Interviewer: What surface does this nanobody cover on its target, a DUF2249 domain-containing protein?

The target sequence is: MTWIRAAAPARPQAGRSFHQETAVSDSTAAPDYTAHPFDARGIARRFRHSAIFGALGALEPGEAMRFVNDHDPLPLLAQLSERFGDRIEILYRQRQQGAIVIDFVVRA

The starting nanobody is: QVQLVESGGGLVQAGGTLKLSCAASGSIDTILWMAWYRQAPGKQRELVASITIDGSIKYADSVKGRFTISKDNAENTLYLRMNSLKPEDTAVYYCKANVLEGGRLHSYWGQGTQVTVSS

The predicted pose of the binder on its target:
Amino acid sequence: MTWIRAAAPARPQAGRSFHQETAVSDSTAAPDYTAHPFDARGIARRFRHSAIFGALGALEPGEAMRFVNDHDPLPLLAQLSERFGDRIEILYRQRQQGAIVIDFVVRA
Amino acid sequence: QVQLVESGGGLVQAGGTLKLSCAASGSIDTILWMAWYRQAPGKQRELVASITIDGSIKYADSVKGRFTISKDNAENTLYLRMNSLKPEDTAVYYCKANVLEGGRLHSYWGQGTQVTVSS
């Protein structure tokens, strides 16, 4: 089943050193944008959708939301891709259960 | 790299039924979202129906109750069953997929299939 199966990046170490976010194919490139942290785990479920979309809408080109979540948010990514299309990029920085980090980069 | 191929278009009389298919092939990681768009001569391309990875479905108001979108996850194929077709449904129908590949989002379009509904 290819629709749901995501290729999770290998997380080779379980150290306490998470300075290096391990992303999938593009982890070796330096970011060309300013990332603002946004930890969804601390937001009540009632407000999460509006908070994510509202905060992302406030960003300008060259900025990103560094989204943190406890699970892989594929339905959210589908909604973002539908609504924003090419205006944002979606880039995993870390893709491990309980420690999902994704940059939503505003390009236009 | 993903390729989308639409099929099932054709000429049909008003009131008729068609079923469109869109087969996705190539190096497919995760399909987040798929959709049917259509473009009539002289008009902008418009969304007809979409389905997300979690099964959430949207329809354009003009097709609700007549069209049904569905997918076959095992075959990576998107369908559009079109019932009660009207001349205003005449258009080129395009498949679109938003695919997560190597931690990045990519969009792909098919080349389209013609649907012509005669009075």
């Amino acid at each position: 089943m290819t629709w749901i199966r995501a290729a999770a990046p290998a997380r080779p170490q379980a150290g306490r050193s998470f300075h290096q976010e391990t992303a999938v194919s593009d982890s070796t490139a330096a970011p060309d944008y300013t990332a603002h942290p946004f930890d969804a785990r601390g937001i009540a479920r009632r407000f999460r959708h509006s908070a994510i979309f509202g905060a992302l809408g406030a960003l300008e080109p060259g900025e990103a939301m560094r989204f943190v979540n406890d699970h892989d948010p594929l339905p959210l990514l589908a909604q973002l891709s539908e609504r924003f299309g090419d205006r944002i990029e979606i880039l995993y920085r870390q893709r491990q259960q309980g420690a999902i980090v994704i940059d939503f980069v505003v390009r236009a | 790299q993903v390729q989308l191929v639409e099929s099932g278009g054709g000429l049909v009389q008003a009131g008729g039924t068609l079923k469109l298919s869109c087969a996705a092939s190539g190096s497919i990681d995760t399909i987040l979202w798929m959709a049917w768009y259509r473009q009539a001569p002289g008009k902008q391309r418009e969304l007809v129906a979409s389905i997300t990875i979690d099964g959430s479905i949207k329809y354009a108001d003009s097709v609700k109750g007549r069209f049904t979108i569905s997918k076959d996850n095992a075959e990576n194929t998107l369908y559009l069953r079109m019932n009660s077709l009207k001349p205003e449904d005449t258009a080129v129908y395009y498949c679109k997929a938003n695919v997560l590949e190597g931690g990045r989002l990519h969009s792909y379009w098919g080349q389209g299939t013609q649907v012509t509904v005669s009075s």

Designer: Mainly a helix and a neighbouring strand. The binder's CDR1 and CDR2 loops meet the target helix from Leu74 to Glu82, while CDR3 follows target Ile90 to Tyr92. Numbering is sequential along each chain, not by an antibody scheme. Structures and binding effects alike are computed rather than measured, and may be mistaken.

Interviewer: Quick check on the binder mutations Asp29Gly and Gly102Ile: gain, loss, or wash?

Designer: A large predicted loss. Binder Asp29 only grazes the target's N-terminal stretch, and Gly102 has no stable contact. The candidate has no reliably modelled placement, so contacts cannot explain the result.

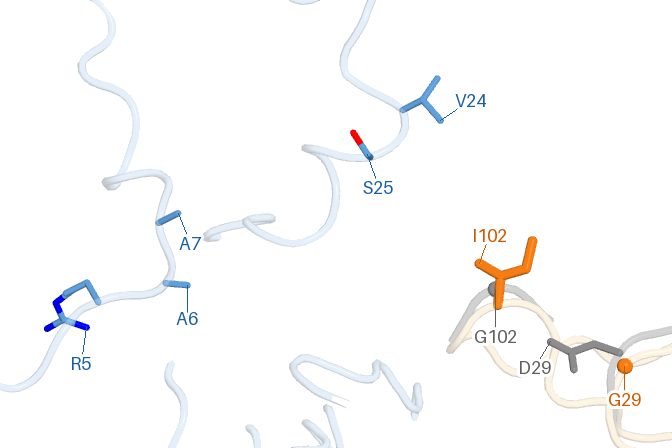
Asp29Gly and Gly102Ile, with old side chains gray, new ones orange, and target residues including Arg5 and Ala6 blue. These views use one predicted model apiece and draw its polar contacts as dashes; a bond that most other predictions lack is treated as absent in the text.

Interviewer: Is Leu100Ile predicted to strengthen or weaken binding?

Designer: To strengthen it greatly, making this the best design so far. Both side chains rest against target Tyr92, but the binder shifts and its Asp29 gains a salt bridge to target Arg95. Isoleucine branches closer to the backbone, which may seat the loop better.

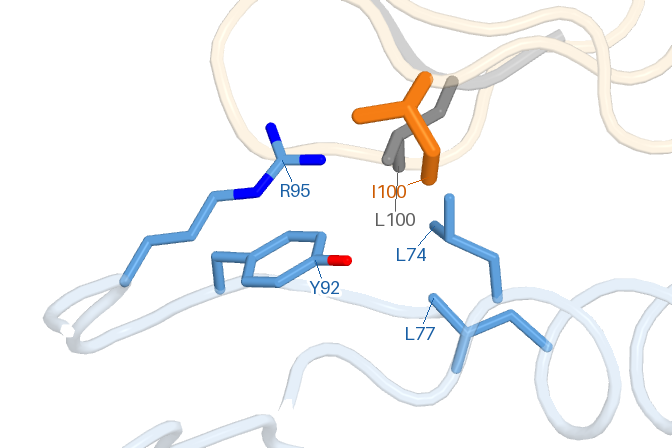
Leu100Ile with target Leu74, Leu77, Tyr92 and Arg95.

Interviewer: How do Ser50Tyr and Leu105Met affect recognition of the target?

Designer: Predicted recognition is essentially the same, so neither is kept. The binder sits differently, with Tyr50 against target Ala78, where serine only brushes Glu82. Met105 retains leucine's packing and backbone hydrogen bond with target Ile90, but not its contact with Ser81.

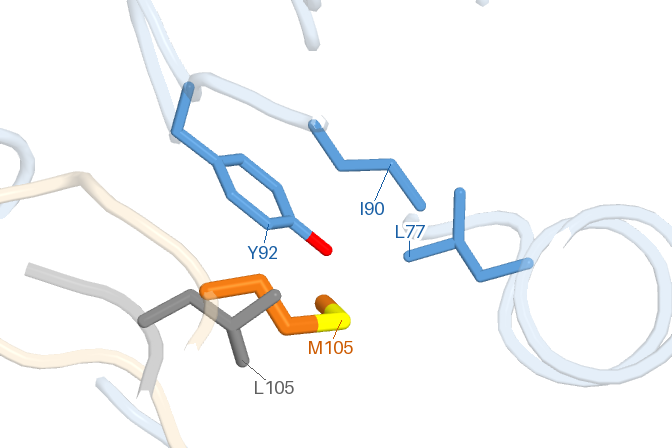
Leu105Met with target Leu77, Ile90 and Tyr92, the old binder overlaid on the new pose.

Interviewer: Verdict on Leu32His with Arg104Lys?

Designer: Strongly detrimental, by prediction. Binder Leu32 covers target Leu74, Leu77 and Ala78; histidine gives up Ala78 and hydrogen-bonds to Tyr92. Lys104 preserves arginine's contact with target Leu91 and salt bridge to Glu89, but the bridge to Arg95 goes. A polar ring may suit the hydrophobic patch poorly, though either mutation could be responsible.

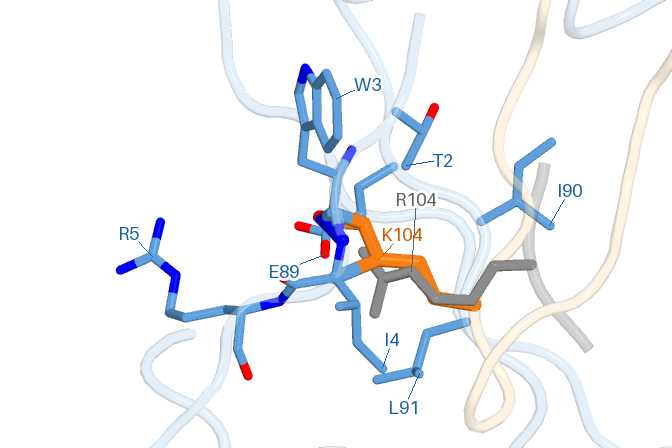
Arg104Lys with target residues including Glu89, Ile90 and Leu91.

Interviewer: Ile100Leu with Gly103Met: gain, loss, or wash?

Designer: A large predicted loss. Met103 keeps glycine's backbone bond to target Tyr92 and spreads along Tyr92 to Arg95, while Leu100 touches Arg95 as well as Tyr92. However, binder Thr30 and Leu105 lose their hold on the helix. Extra contacts need not mean a better fit.

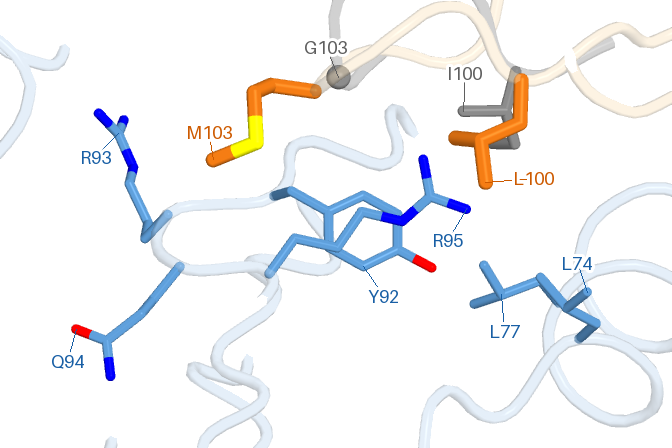
Gly103Met and Ile100Leu with target residues including Tyr92 through Arg95.

Interviewer: Should Thr52Asn with Asp54Ser strengthen or weaken binding?

Designer: They are predicted to strengthen it, and both carry forward. Asn52, like threonine, only skims target Ala78 and Glu82. Ser54 lightly touches target Pro75, whereas aspartate has no stable partner. Such faint contacts explain little, though removing a charge near nonpolar proline may help.

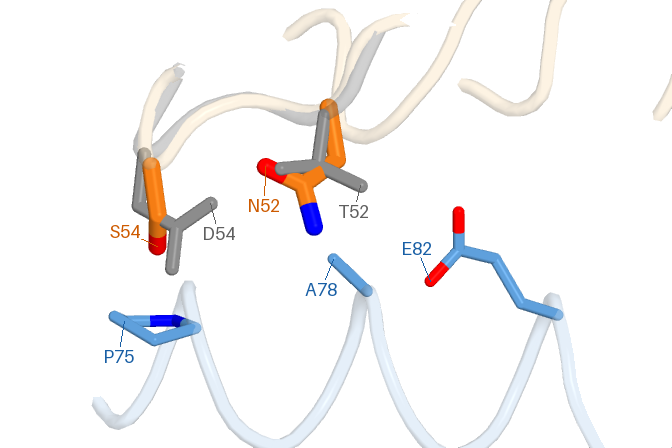
Thr52Asn and Asp54Ser with target Pro75, Ala78 and Glu82, the old binder overlaid on the new pose.

Interviewer: Help me understand what Asp29Pro, Ser50Asp and Arg104Ser do to recognition.

Designer: It suffers badly in the prediction. Pro29 cannot form the salt bridge to target Arg95, Asp50 brings a negative charge near target Glu82, and Ser104 hardly reaches target Leu91, which arginine lies against. Any of these could contribute.

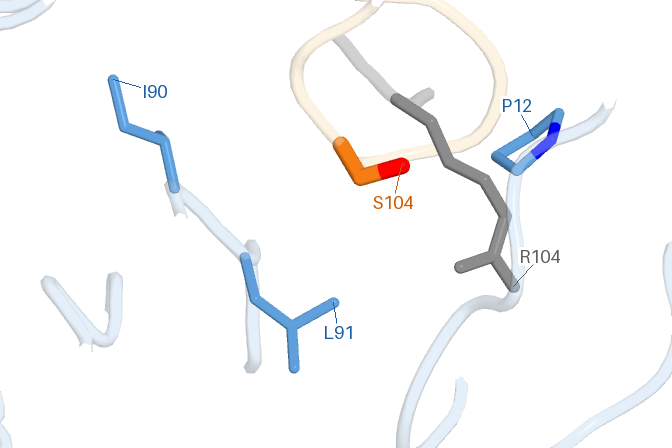
Arg104Ser with target Pro12, Ile90 and Leu91, the old binder overlaid on the new pose.

Interviewer: Verdict on Asn98Lys with Glu101Ser?

Designer: Predicted beneficial, and both join the best design so far. Lys98 hydrogen-bonds to target Ser81, as asparagine does, and also reaches its backbone. Binder Asn52 gains a hydrogen bond to target Glu82, while binder Leu105 leaves Ser81. Position 101 has no lasting contact either way, but its share cannot be separated.

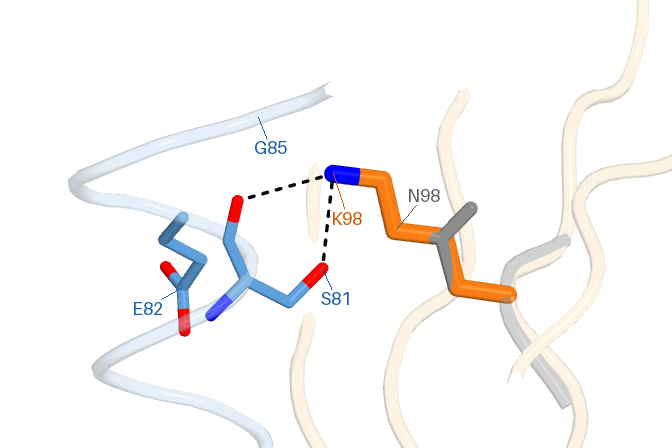
Asn98Lys with target Ser81, Glu82 and Gly85, the old binder overlaid on the new pose.

Interviewer: Quick check on Ser54Asp: gain, loss, or wash?

Designer: A predicted loss. The light touch on target Pro75 disappears, and binder Trp33 and Asn52 lose their contacts with target Glu82. This isolates a preference for serine over aspartate, perhaps through how the whole loop sits.

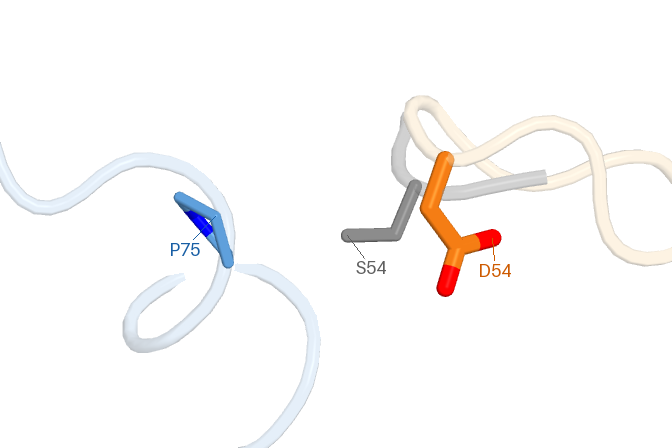
Ser54Asp with target Pro75.

Interviewer: Are Ile31Val, Ile53Tyr and Ile100Val expected to strengthen or weaken binding?

Designer: The prediction is much weaker binding. Position 31 stays out of contact, Val100 still meets target Tyr92, and Tyr53 extends from target Leu74 onto Pro75 and Ala78. The Arg95 salt bridge goes, as do the contacts of binder Trp33 and Asn52 with Glu82. The bulkier ring or the shorter valine may displace the binder.

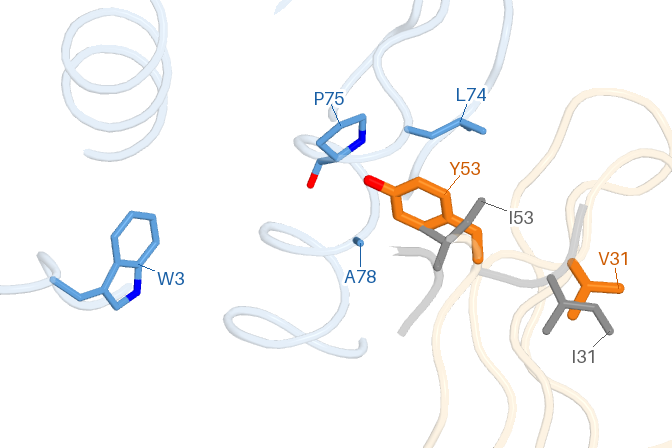
Ile53Tyr and Ile31Val with target Trp3, Leu74, Pro75 and Ala78.

Interviewer: What happens to recognition with Ile28Lys and Ser54Val?

Designer: It is predicted to suffer. Lys28 grazes target Ala6, where isoleucine has no partner, and Val54 presses more fully on target Pro75 than serine. The binder shifts and loses its bridge to Arg95, but the cause could lie with either mutation.

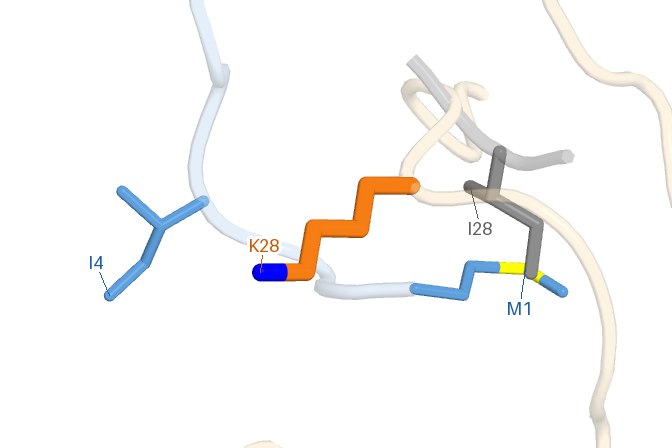
Ile28Lys with target Met1 and Ile4.

Interviewer: Verdict on Arg104Asn?

Designer: Strongly detrimental in the prediction. Asparagine still contacts target Leu91, but binder Lys58 loses its salt bridge to Glu82, and binder Lys98 its hydrogen bonds to Ser81. Arginine's long, charged side chain may help set an orientation that the helix contacts depend on.

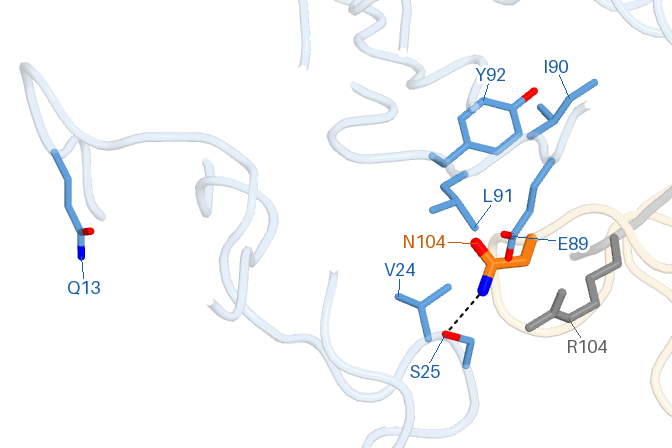
Arg104Asn with target residues including Glu89 through Tyr92.

Interviewer: Val99Ile, Gly103Asp and Ser107Val: gain, loss, or wash?

Designer: A predicted gain, so this candidate becomes the best design so far. Asp103 keeps the backbone bond to target Tyr92 and adds packing against Leu91, which glycine lacks. Positions 99 and 107 stay off the target but might shape the loop, so credit goes to the set.

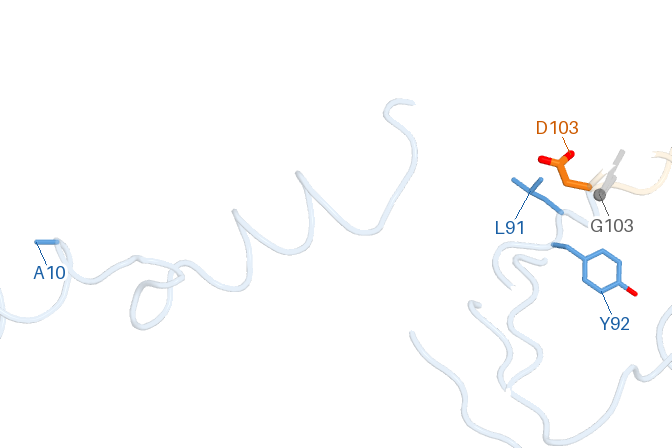
Gly103Asp with target Ala10, Leu91 and Tyr92.

Interviewer: Is Asp29Trp predicted to strengthen or weaken binding?

Designer: Neither; predicted binding holds about level, and aspartate stays. Tryptophan trades the salt bridge for packing against target Arg95 and Ala8. Aromatic rings can lie favorably against arginine, which may compensate.

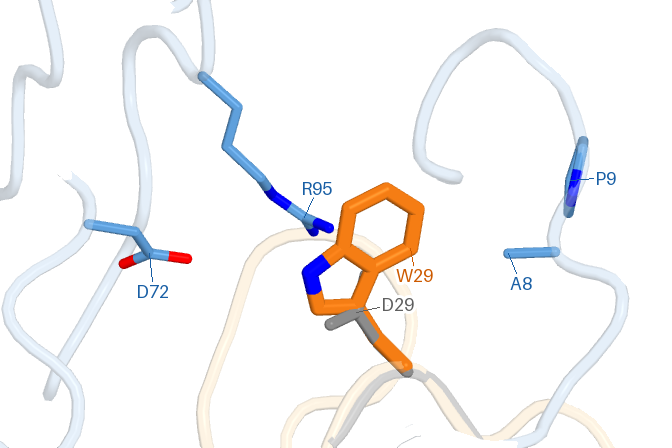
Asp29Trp with target residues including Ala8 and Arg95, the old binder overlaid on the new pose.

Interviewer: How does recognition respond to Thr30Ala, Leu32Thr and Asp103Asn?

Designer: Modelled recognition suffers. Ala30 still touches target Leu74, but the smaller, polar Thr32 loses Leu74 and Leu77, keeping only Ala78. Asn103 retains the backbone bond while its packing moves from target Leu91 to Tyr92. Lost hydrophobic cover is one plausible cause.

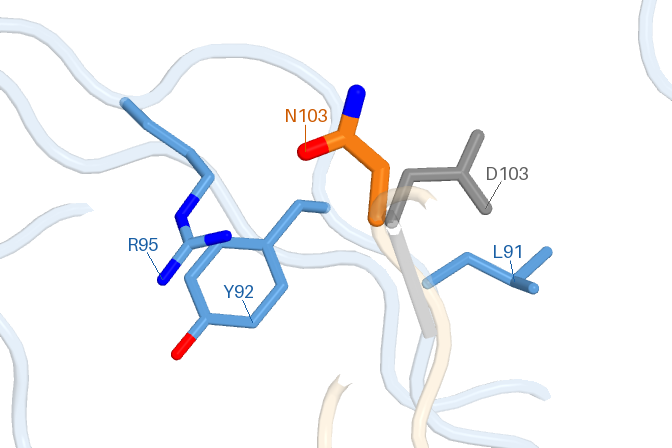
Asp103Asn with target Leu91, Tyr92 and Arg95.

Interviewer: Verdict on Asp29Ser with Ile100Leu?

Designer: Predicted detrimental. Ser29 replaces the salt bridge to target Arg95 with a hydrogen bond, and Leu100 stays on target Tyr92 as the binder shifts. That fits the earlier preference for isoleucine, though serine may contribute.

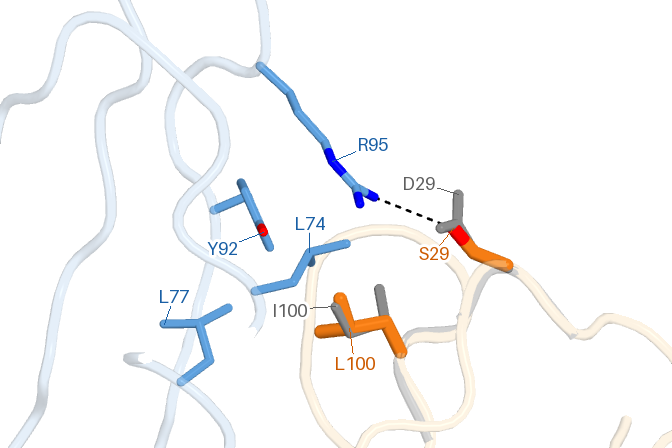
Ile100Leu and Asp29Ser with target residues including Tyr92 and Arg95, the old binder overlaid on the new pose.

Interviewer: Quick check on Leu105Asn: gain, loss, or wash?

Designer: A large predicted loss. Asparagine keeps leucine's contacts with target Ile90 and even adds a hydrogen bond to its backbone. Yet binder Leu32 comes off target Leu74 and Ala78, and binder Lys98 trades the backbone of Ser81 for that of Gly85. This spot probably needs a hydrophobic side chain more than another hydrogen bond.

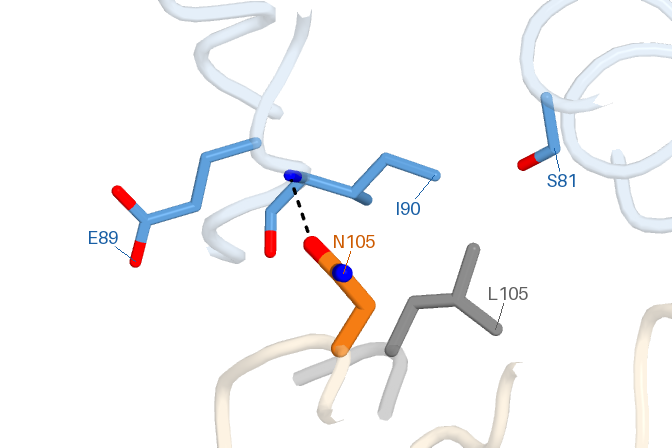
Leu105Asn with target Ser81, Glu89 and Ile90.

Interviewer: Should Asp29Phe, Leu32Val and Ser54Thr strengthen or weaken binding?

Designer: They are predicted to weaken it. Phe29 loses target Arg95, and the shorter Val32 only skims the patch that leucine covers. Thr54 settles against target Pro75 and binder Trp33 gains a hydrogen bond to Glu82, apparently without making up the difference.

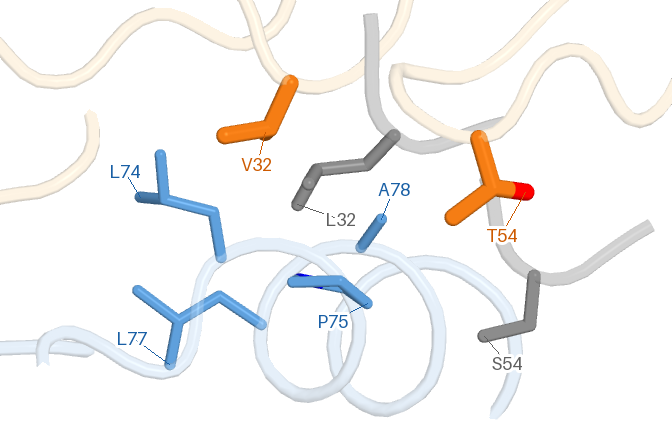
Leu32Val and Ser54Thr with target Leu74, Pro75, Leu77 and Ala78.

Interviewer: What do Thr30Ala and Asp103Leu mean for recognition?

Designer: It is expected to suffer. Ala30 keeps target Leu74, while Leu103 holds the backbone bond but leans on target Tyr92 instead of Leu91. Asn103 makes the same switch, but both candidates carry Thr30Ala, so the cause remains open.

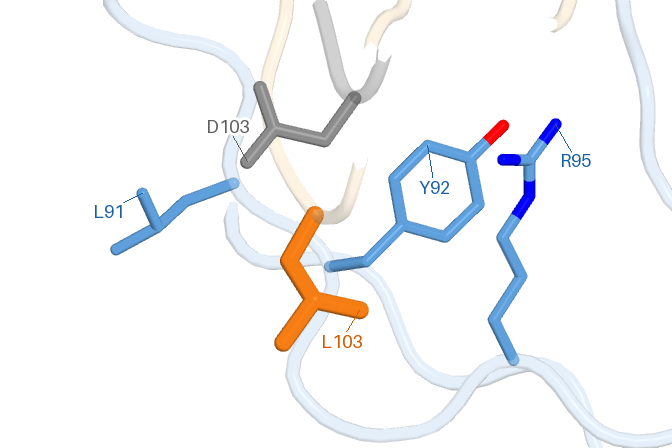
Asp103Leu with target Leu91, Tyr92 and Arg95.

Interviewer: Which design comes out best overall?

Designer: The one carrying Thr52Asn, Asp54Ser, Asn98Lys, Val99Ile, Leu100Ile, Glu101Ser, Gly103Asp and Ser107Val. It is predicted to be far better than the start, with a confidently modelled interface.

Its sequence is: QVQLVESGGGLVQAGGTLKLSCAASGSIDTILWMAWYRQAPGKQRELVASINISGSIKYADSVKGRFTISKDNAENTLYLRMNSLKPEDTAVYYCKAKIISGDRLHVYWGQGTQVTVSS

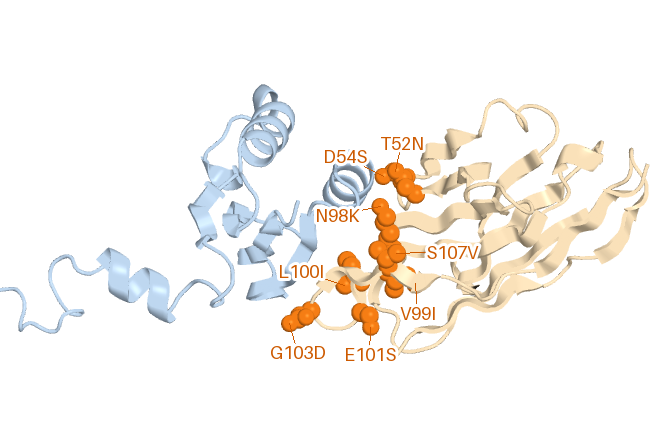
The final complex, with the target pale blue, the binder pale orange, and side chains that differ from the start as orange spheres.

Interviewer: So what does this target want from a binder?

Designer: Along the strand, the predictions favor backbone hydrogen bonds from binder positions 103 and 105 to target Tyr92 and Ile90, supported by particular side chains: isoleucine at 100 against Tyr92, arginine at 104 against Leu91, and hydrophobic leucine at 105. Single mutations support those three choices, while Asp103 is favored as part of a group.

On the helix, they favor binder Leu32 over target Leu74, Leu77 and Ala78, flanked by binder Thr30 and Ile53, with a small, neutral serine at 54. The polar end takes polar partners: binder Lys98 for target Ser81, and binder Asn52 and Lys58 for target Glu82, with Trp33 packed alongside. Binder position 29 can meet target Arg95 with either aspartate or tryptophan.

The predictions argue against asparagine at 104 or 105, leucine at 100 and aspartate at 54. Less certainly, they disfavor a smaller or polar residue at 32 and a negative charge beside target Glu82. Above all, they favor keeping helix and strand engaged together over adding a local contact at the expense of others.